# A nanobody against a DUF5615 domain-containing protein from Lewinellaceae

Target sequence: MKFLVDTQLPFKLAVALRRMGFEASHTTDYKNGHLLDDEKIREIAIENQQVIITKDADFFNAYILFGAPPKVLYLTFGNISNKALLTYFQDHFEAIYDLFDADSEIIELSRAGYADRTLST

Starting nanobody, numbered sequentially along the chain: EVQLVESGGGLVQAGGSLRLSCAASGSISSLSAMRWYRQAPGKQRELVASINARDIIKYVDSVKGRFTISRDNAENTLYLQMNSLKPEDTAVYYCWDYRLPKSASEYWGQGTQVTVSS

Structure prediction before any mutation:
């Protein structure tokens, strides 16, 4: 299972995920990646079978309208330091990975922990 | 802005059938995802069935094989065909609509009562 970290999130998050043993890239790994719009990012993720990690509501909204693929890890922390962000991923990401592997399609990660939003009420 | 009006509820014997309709009006030209929810007395509102903008359909396990969601884009109407009804299907059924304008907006109908007697 592969992950794509969106431009608005730090590159070091992709590095940290790789150090944890997961396959992860950042949008800046692509030529002109900082200029990719959300439509192109979704196309890349679908082609490469990647789960998008993002804080941008546009990916959540697209999931509501179109579903997976792509699957989405949607971050709703608000203001958060990179250190705190990495700590939340170290604490929760293995469980989040297992949910996606068990066919979950969209998961929210927040200060309260994670929640599976697949077919949410 | 979207307005939703449900109809087709009523009283039916267990094992019977009903067809619910939800007529959508207003800004209908945009892409939408639509859902049926239900709320039984004393319980939280729960998802029943959904159809997204790509016509991908999902059901909660308790209704699979008995309920069919569909929509008619020409009539801007969402349907729920409910077969093999059980007393536990008794609830107010709500139509839900989600559209992609600048601000993501969800819309709810007023609900239609379904009562299944044994």
């Amino acid at each position: 299972m592969k992950f794509l970290v969106d431009t608005q999130l730090p590159f070091k998050l992709a590095v940290a995920l790789r150090r944890m043993g997961f396959e992860a890239s950042h949008t800046t790994d692509y030529k002109n990646g900082h200029l990719l719009d959300d439509e192109k990012i979704r196309e890349i993720a679908i082609e490469n079978q990647q789960v998008i990690i993002t804080k941008d509501a546009d990916f959540f909204n697209a999931y509501i309208l179109f579903g997976a693929p792509p699957k989405v890890l949607y971050l709703t922390f608000g203001n958060i330091s990179n250190k705190a962000l990495l700590t939340y991923f170290q604490d929760h990401f293995e469980a989040i990975y297992d949910l996606f592997d068990a066919d979950s399609e969209i998961i929210e990660l927040s200060r309260a922990g994670y929640a599976d939003r697949t077919l949410s009420t | 802005e979207v307005q939703l009006v449900e109809s087709g509820g009523g009283l039916v014997q267990a094992g019977g059938s009903l067809r619910l309709s939800c007529a959508a009006s207003g800004s209908i030209s945009s892409l939408s995802a639509m859902r049926w929810y239900r709320q039984a007395p004393g319980k939280q509102r729960e998802l029943v069935a959904s159809i997204n903008a790509r016509d991908i359909i999902k059901y909660v396990d308790s209704v699979k094989g008995r309920f069919t969601i569909s929509r008619d884009n020409a009539e801007n109407t969402l349907y729920l065909q409910m077969n093999s009804l059980k007393p536990e299907d008794t609830a107010v059924y709500y139509c839900w609509d989600y559209r992609l304008p600048k601000s993501a907006s969800e819309y709810w109908g007023q609900g239609t009562q379904v009562t299944v007697s044994s």

All structures and changes in binding described here are computational predictions, and none is a measurement.

## p.Ser32Ile

The first variant alters CDR1 of the starting nanobody, where Ser32 only grazes the target's Leu65. The replacement is predicted to be strongly deleterious. No reliable binding arrangement emerges, possibly because a bulky, branched side chain does not fit where the small serine sits.

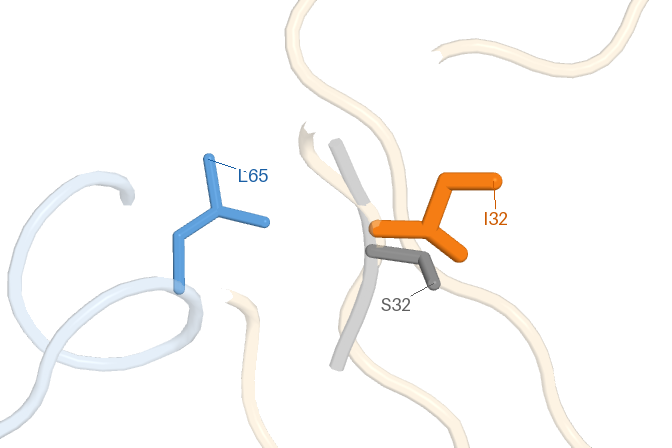
The p.Ser32Ile replacement beside target Leu65, with the old side chain in gray, the new one in orange and target residues in blue. Here and below, any dashes link polar atoms that lie close in one sampled model; some don't hold up in repeat predictions, and the text doesn't count them.

## p.Tyr98Leu

In CDR3, Tyr98 hydrogen-bonds to the target's Asn61 and rests against Ile64 and Leu65, all in a helix. Leucine here is predicted to be very harmful, and the complex becomes uncertain. It is hydrophobic but has neither the flat ring nor the hydroxyl, and this variant cannot tell us which loss matters.

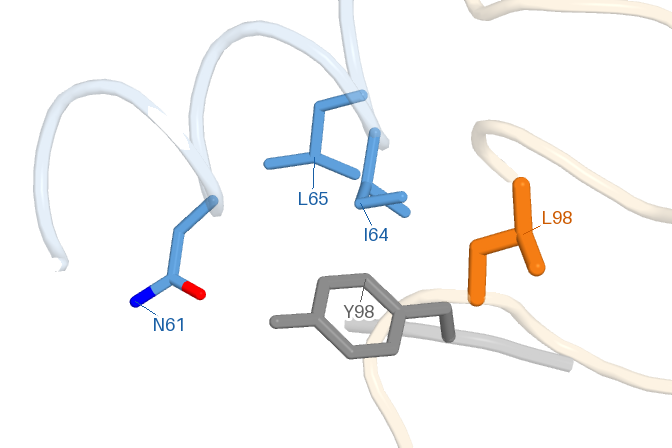
The p.Tyr98Leu variant laid onto the earlier pose, with target Asn61, Ile64 and Leu65.

## p.Ser50Tyr

Ser50 of CDR2 makes only slight contact with the target's Leu119. With tyrosine in its place, the predicted effect is severely deleterious. The nanobody cannot be placed with confidence, which suggests too little room for an aromatic ring.

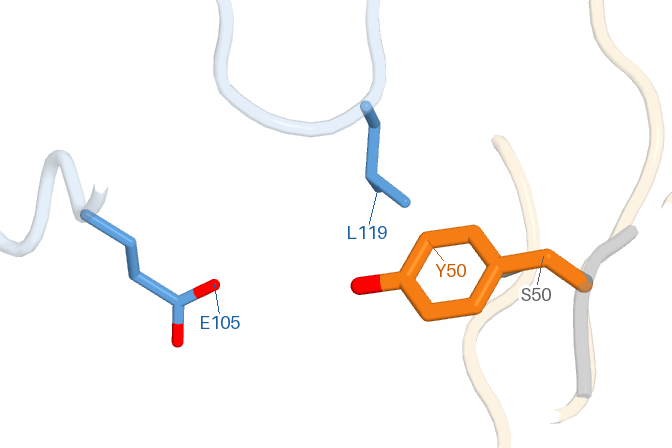
The p.Ser50Tyr variant superposed on the earlier pose, near target Glu105 and Leu119.

## p.Ser50Leu

The same serine, at the edge of target Leu119, now becomes leucine. This too is predicted to be highly harmful, leaving no dependable model of the complex. Both an aromatic and an aliphatic residue fare badly, so added bulk is a plausible shared cause.

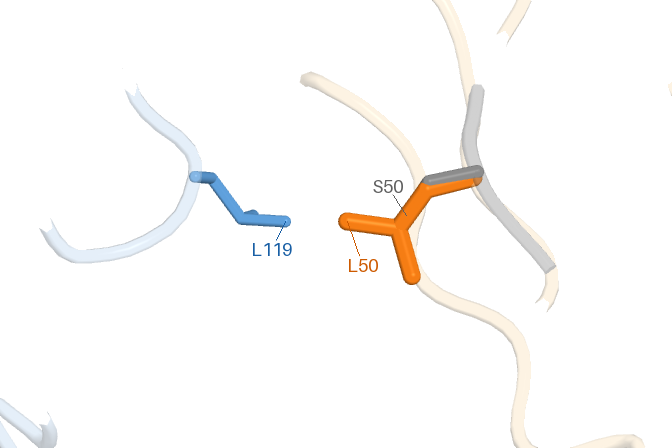
The p.Ser50Leu variant overlaid on the earlier pose, beside target Leu119.

## p.Leu31Ile

Leu31 in CDR1 lies against the target's Phe66. Changing it to its isomer is predicted to be neutral. Ile31 contacts target Leu65 instead, and the nanobody's Trp96 settles against target Ile64, so one set of hydrophobic contacts seems to be traded for a comparable one. The starting design remains the incumbent, the best so far.

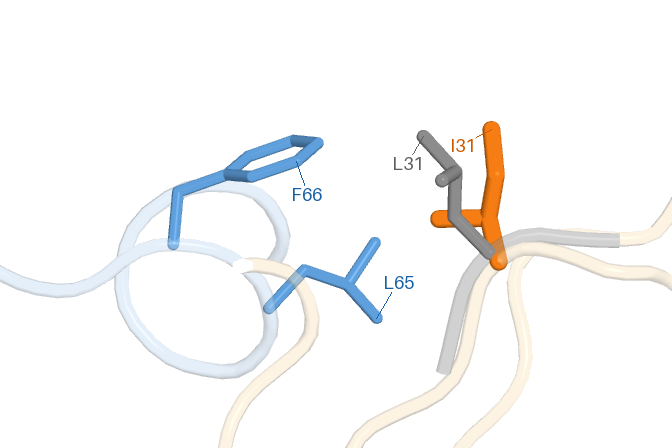
The p.Leu31Ile replacement with target Leu65 and Phe66.

## p.Tyr98Phe

This replacement keeps the ring that Tyr98 lays on target Ile64 and Leu65, but removes the hydroxyl available for bonding to Asn61. It is predicted to be strongly deleterious, and no trustworthy pose is found. With CDR3 as it stands, the hydroxyl may help hold the ring in position.

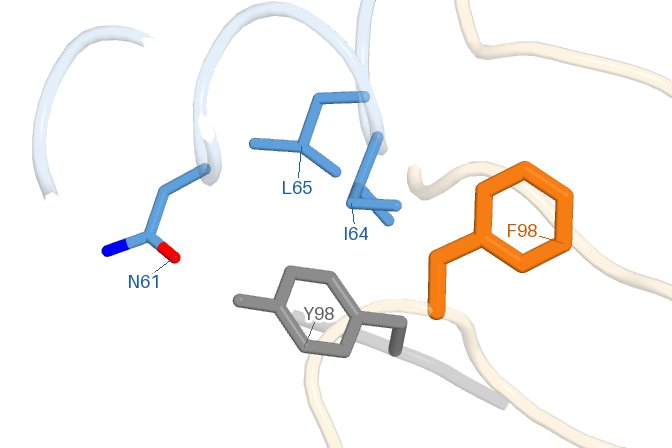
The p.Tyr98Phe variant laid onto the earlier pose, with target Asn61, Ile64 and Leu65.

## p.Arg35His

Arg35, in CDR1, brushes the target's Ile64 and Ser120. Histidine is predicted to do great harm, leaving the binding mode unresolved. Such faint contacts do not explain so large an effect, though histidine lacks arginine's reach and most of its charge.

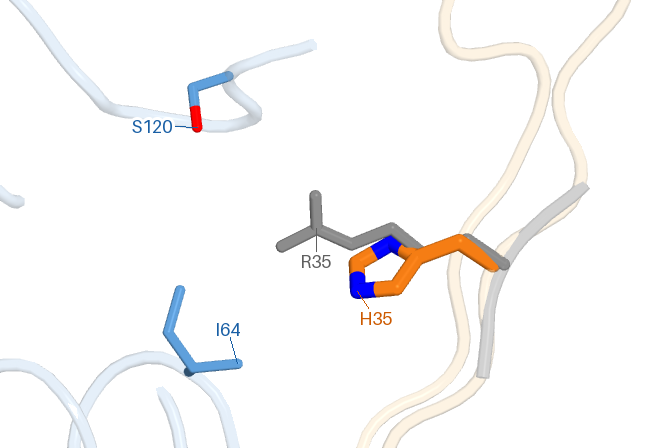
The p.Arg35His variant superposed on the earlier pose, near target Ile64 and Ser120.

## p.Pro101Gly

Pro101 sits in CDR3 and has no lasting contact with the target. Its replacement by glycine is predicted to be beneficial, and the variant becomes the incumbent.

Gly101 makes no steady contact either, but other nanobody residues adjust. Arg35 now meets target Leu119 and Leu100 meets Asn61, while Asn52 loses its contact with Leu65. Proline restricts the backbone and glycine frees it, so the loop can probably settle more comfortably against the helix.

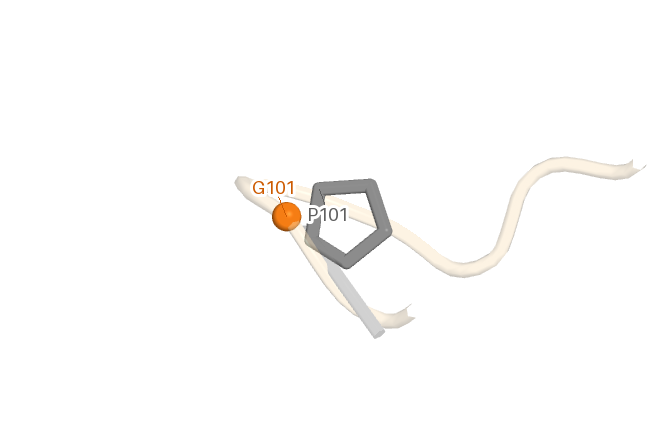
The p.Pro101Gly replacement, with no target residue close enough to be drawn.

## p.Trp96Arg

In the new incumbent, Trp96 of CDR3 just touches the target's Ile64. Arginine at this position is predicted to be severely harmful, and no convincing complex forms in the model. A charge is likely a poor neighbor for isoleucine, and the tryptophan ring may also support the nanobody's own structure.

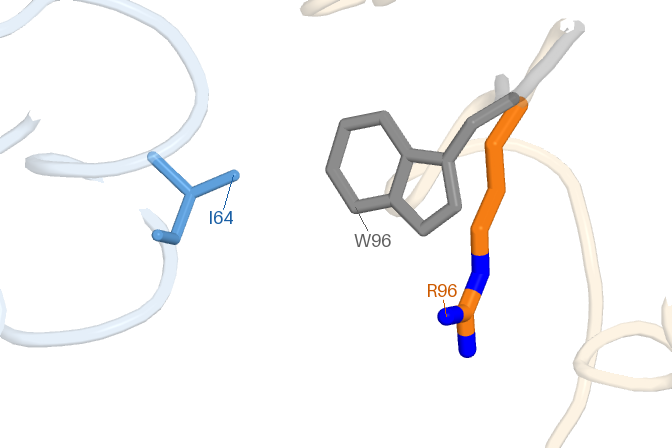
The p.Trp96Arg variant overlaid on the earlier pose, beside target Ile64.

## p.Tyr98Leu with Gly101 in place

Tyr98 still bonds to target Asn61 and covers Ile64 and Leu65 when leucine is tried again. The prediction is once more strongly deleterious, with the nanobody's position left in doubt. A looser loop apparently does not let leucine stand in for tyrosine.

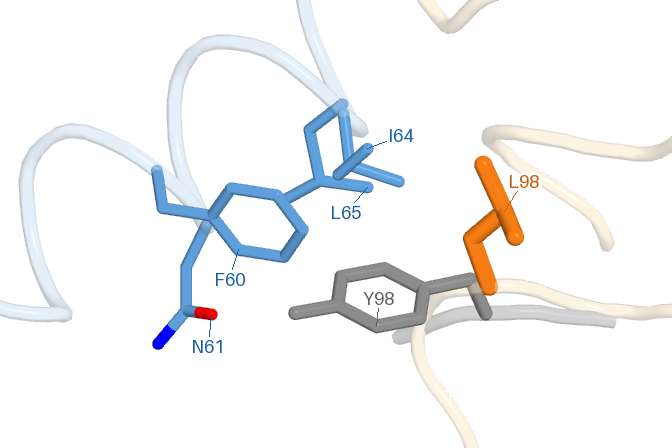
The p.Tyr98Leu variant laid onto the earlier pose, with target Phe60, Asn61, Ile64 and Leu65.

## p.Lys58Asn

Lys58 in CDR2 forms a salt bridge with the target's Glu105 and lies along Leu119 and Thr121, all loop residues. Asparagine is predicted to be harmful here. It retains only a glancing contact with target Ser120. Being short and uncharged, it presumably can neither pair with the glutamate nor supply the packing of lysine's long chain.

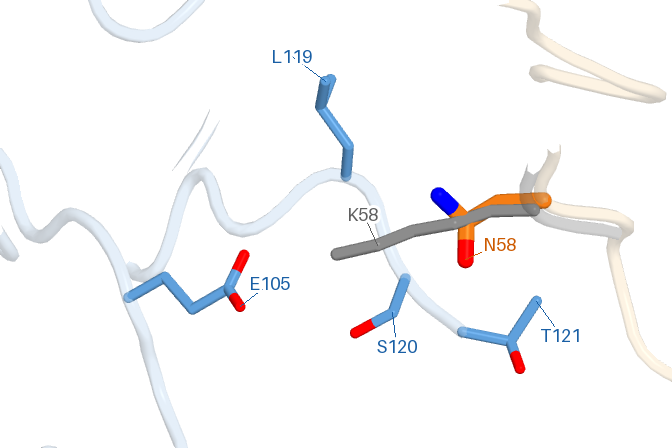
The p.Lys58Asn replacement with target Glu105, Leu119, Ser120 and Thr121.

## p.Tyr98Ala

Alanine cuts Tyr98 back to a methyl group, removing the parts that reach target Asn61, Ile64 and Leu65. This is predicted to be highly deleterious, and no pose can be trusted. As with leucine, the likely problem is the loss of a broad surface against the helix.

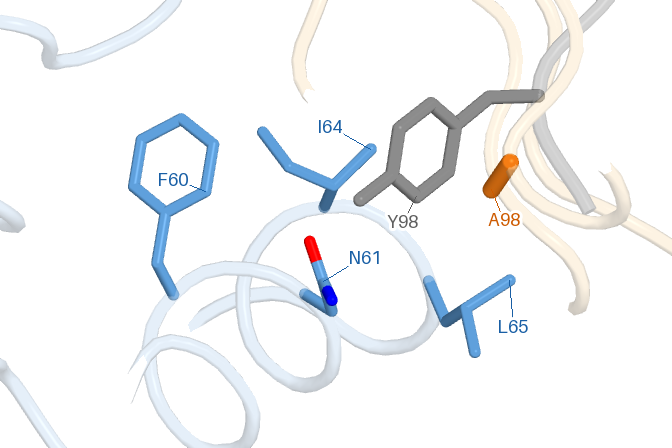
The p.Tyr98Ala replacement with target Phe60, Asn61, Ile64 and Leu65.

## p.Ala33Gly

The methyl group of Ala33, in CDR1, sits against the target's Leu65. Removing it is predicted to be very harmful, and the model no longer settles on a clear arrangement. Glycine may leave a gap at a snug hydrophobic contact, or loosen a stretch of backbone that needs to stay firm.

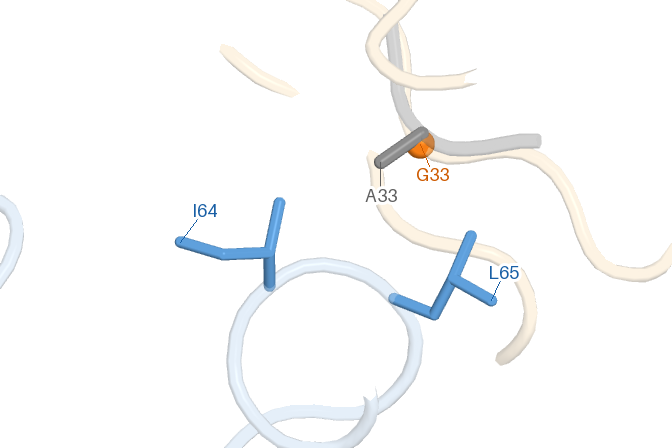
The p.Ala33Gly variant superposed on the earlier pose, near target Ile64 and Leu65.

## p.Arg35Lys

In the incumbent, Arg35 rests on target Leu119. Lysine preserves the positive charge, yet the replacement is predicted to be deleterious, though less so than histidine was in the starting design. Lys35 has no persistent target contact, and the nanobody's framework residue Leu47 also loses Leu119. Together, the two variants suggest that arginine's length and flat guanidinium group matter beyond charge alone.

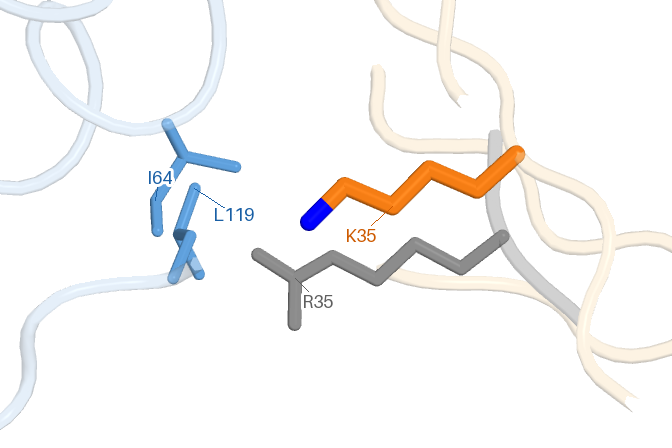
The p.Arg35Lys replacement with target Ile64 and Leu119.

## p.Tyr98Phe with Gly101 in place

Phenylalanine again replaces Tyr98, which bonds to target Asn61 and leans on Ile64 and Leu65. This time the change is predicted to be helpful, and the variant takes over as incumbent, keeping Gly101.

Phe98 packs against target Asn61 and Ile64 without the hydrogen bond. Elsewhere in the nanobody, Ala33 gains contact with target Ile64, Tyr59 forms a backbone-to-backbone hydrogen bond with Ser120, and Lys64 bonds to the backbone of Thr121. The nanobody's Arg35 stops packing on target Leu119, as does its Asn52 on Phe66.

The two phenylalanine variants differ only at position 101. A reasonable inference is that glycine lets the ring find a seat that needs no hydroxyl, whereas proline does not. The same replacement can thus have opposite predicted effects in different backgrounds.

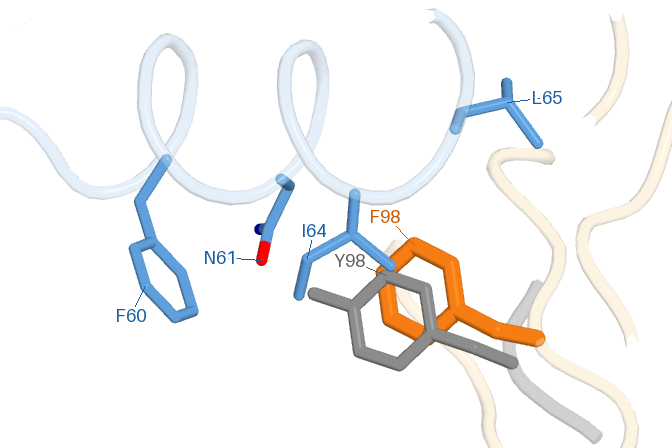
The p.Tyr98Phe replacement with target Phe60, Asn61, Ile64 and Leu65.

## p.Asn52Thr

Asn52 in CDR2 hydrogen-bonds to the backbone of the target's Phe66. Threonine is predicted to be beneficial, so this variant becomes the incumbent.

Thr52 keeps that bond and also packs on Phe66, probably because it offers a hydroxyl for the backbone and a methyl for the hydrophobic surface. The nanobody's Arg54 gains a bond to the backbone of target Gly67, and Phe98 reaches Leu65. In exchange, Ala33 loses target Ile64, and Lys58 gives up a bond to the Leu119 backbone and contact with Ser120.

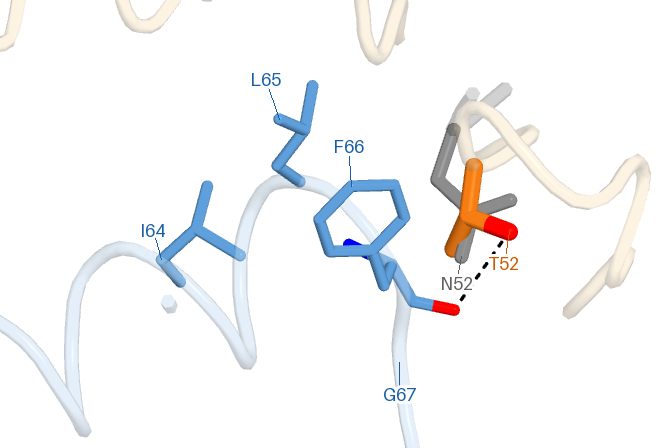
The p.Asn52Thr replacement with target Ile64, Leu65, Phe66 and Gly67.

## The resulting design: p.Asn52Thr/p.Tyr98Phe/p.Pro101Gly

The best design overall carries these three replacements. It is predicted to bind far better than the starting nanobody, and its interface is modelled with confidence.

Final sequence: EVQLVESGGGLVQAGGSLRLSCAASGSISSLSAMRWYRQAPGKQRELVASITARDIIKYVDSVKGRFTISRDNAENTLYLQMNSLKPEDTAVYYCWDFRLGKSASEYWGQGTQVTVSS

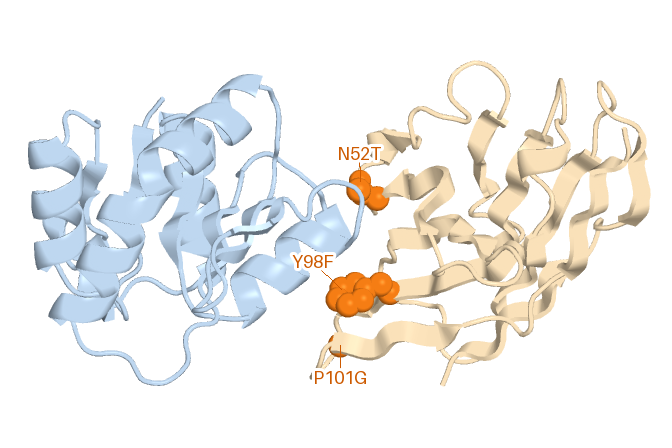
The whole final complex, with the target in pale blue, the nanobody in pale orange and the side chains that differ from the start as orange spheres.

## What the predictions favor against this target

The core of the site is the target's helical patch of Asn61, Ile64, Leu65 and Phe66. The predictions favor covering it with the nanobody's nonpolar Leu31, Ala33, Ala53, Trp96, Phe98 and Leu100. Position 98 appears to need an aromatic ring, with phenylalanine preferred only alongside the flexible Gly101. Position 31 accepts leucine or isoleucine.

Polar contacts border this patch. Threonine suits nanobody position 52, where it both bonds to and packs on target Phe66. Ala53 pairs with the backbone of target Leu65, and Arg54 bonds to the backbone at Phe66, Gly67 and Pro69. Toward the target's C-terminus, long, positive side chains are favored: Lys58 pairs with target Glu105, and Arg35 hydrogen-bonds to Thr121. Nearby, the nanobody's Leu47 covers target Leu119.

The predictions argue against bulky residues at nanobody positions 32 and 50, glycine at 33, arginine at 96, and leucine or alanine at 98. They also disfavor shortening Arg35 or trading Lys58 for a short, uncharged side chain.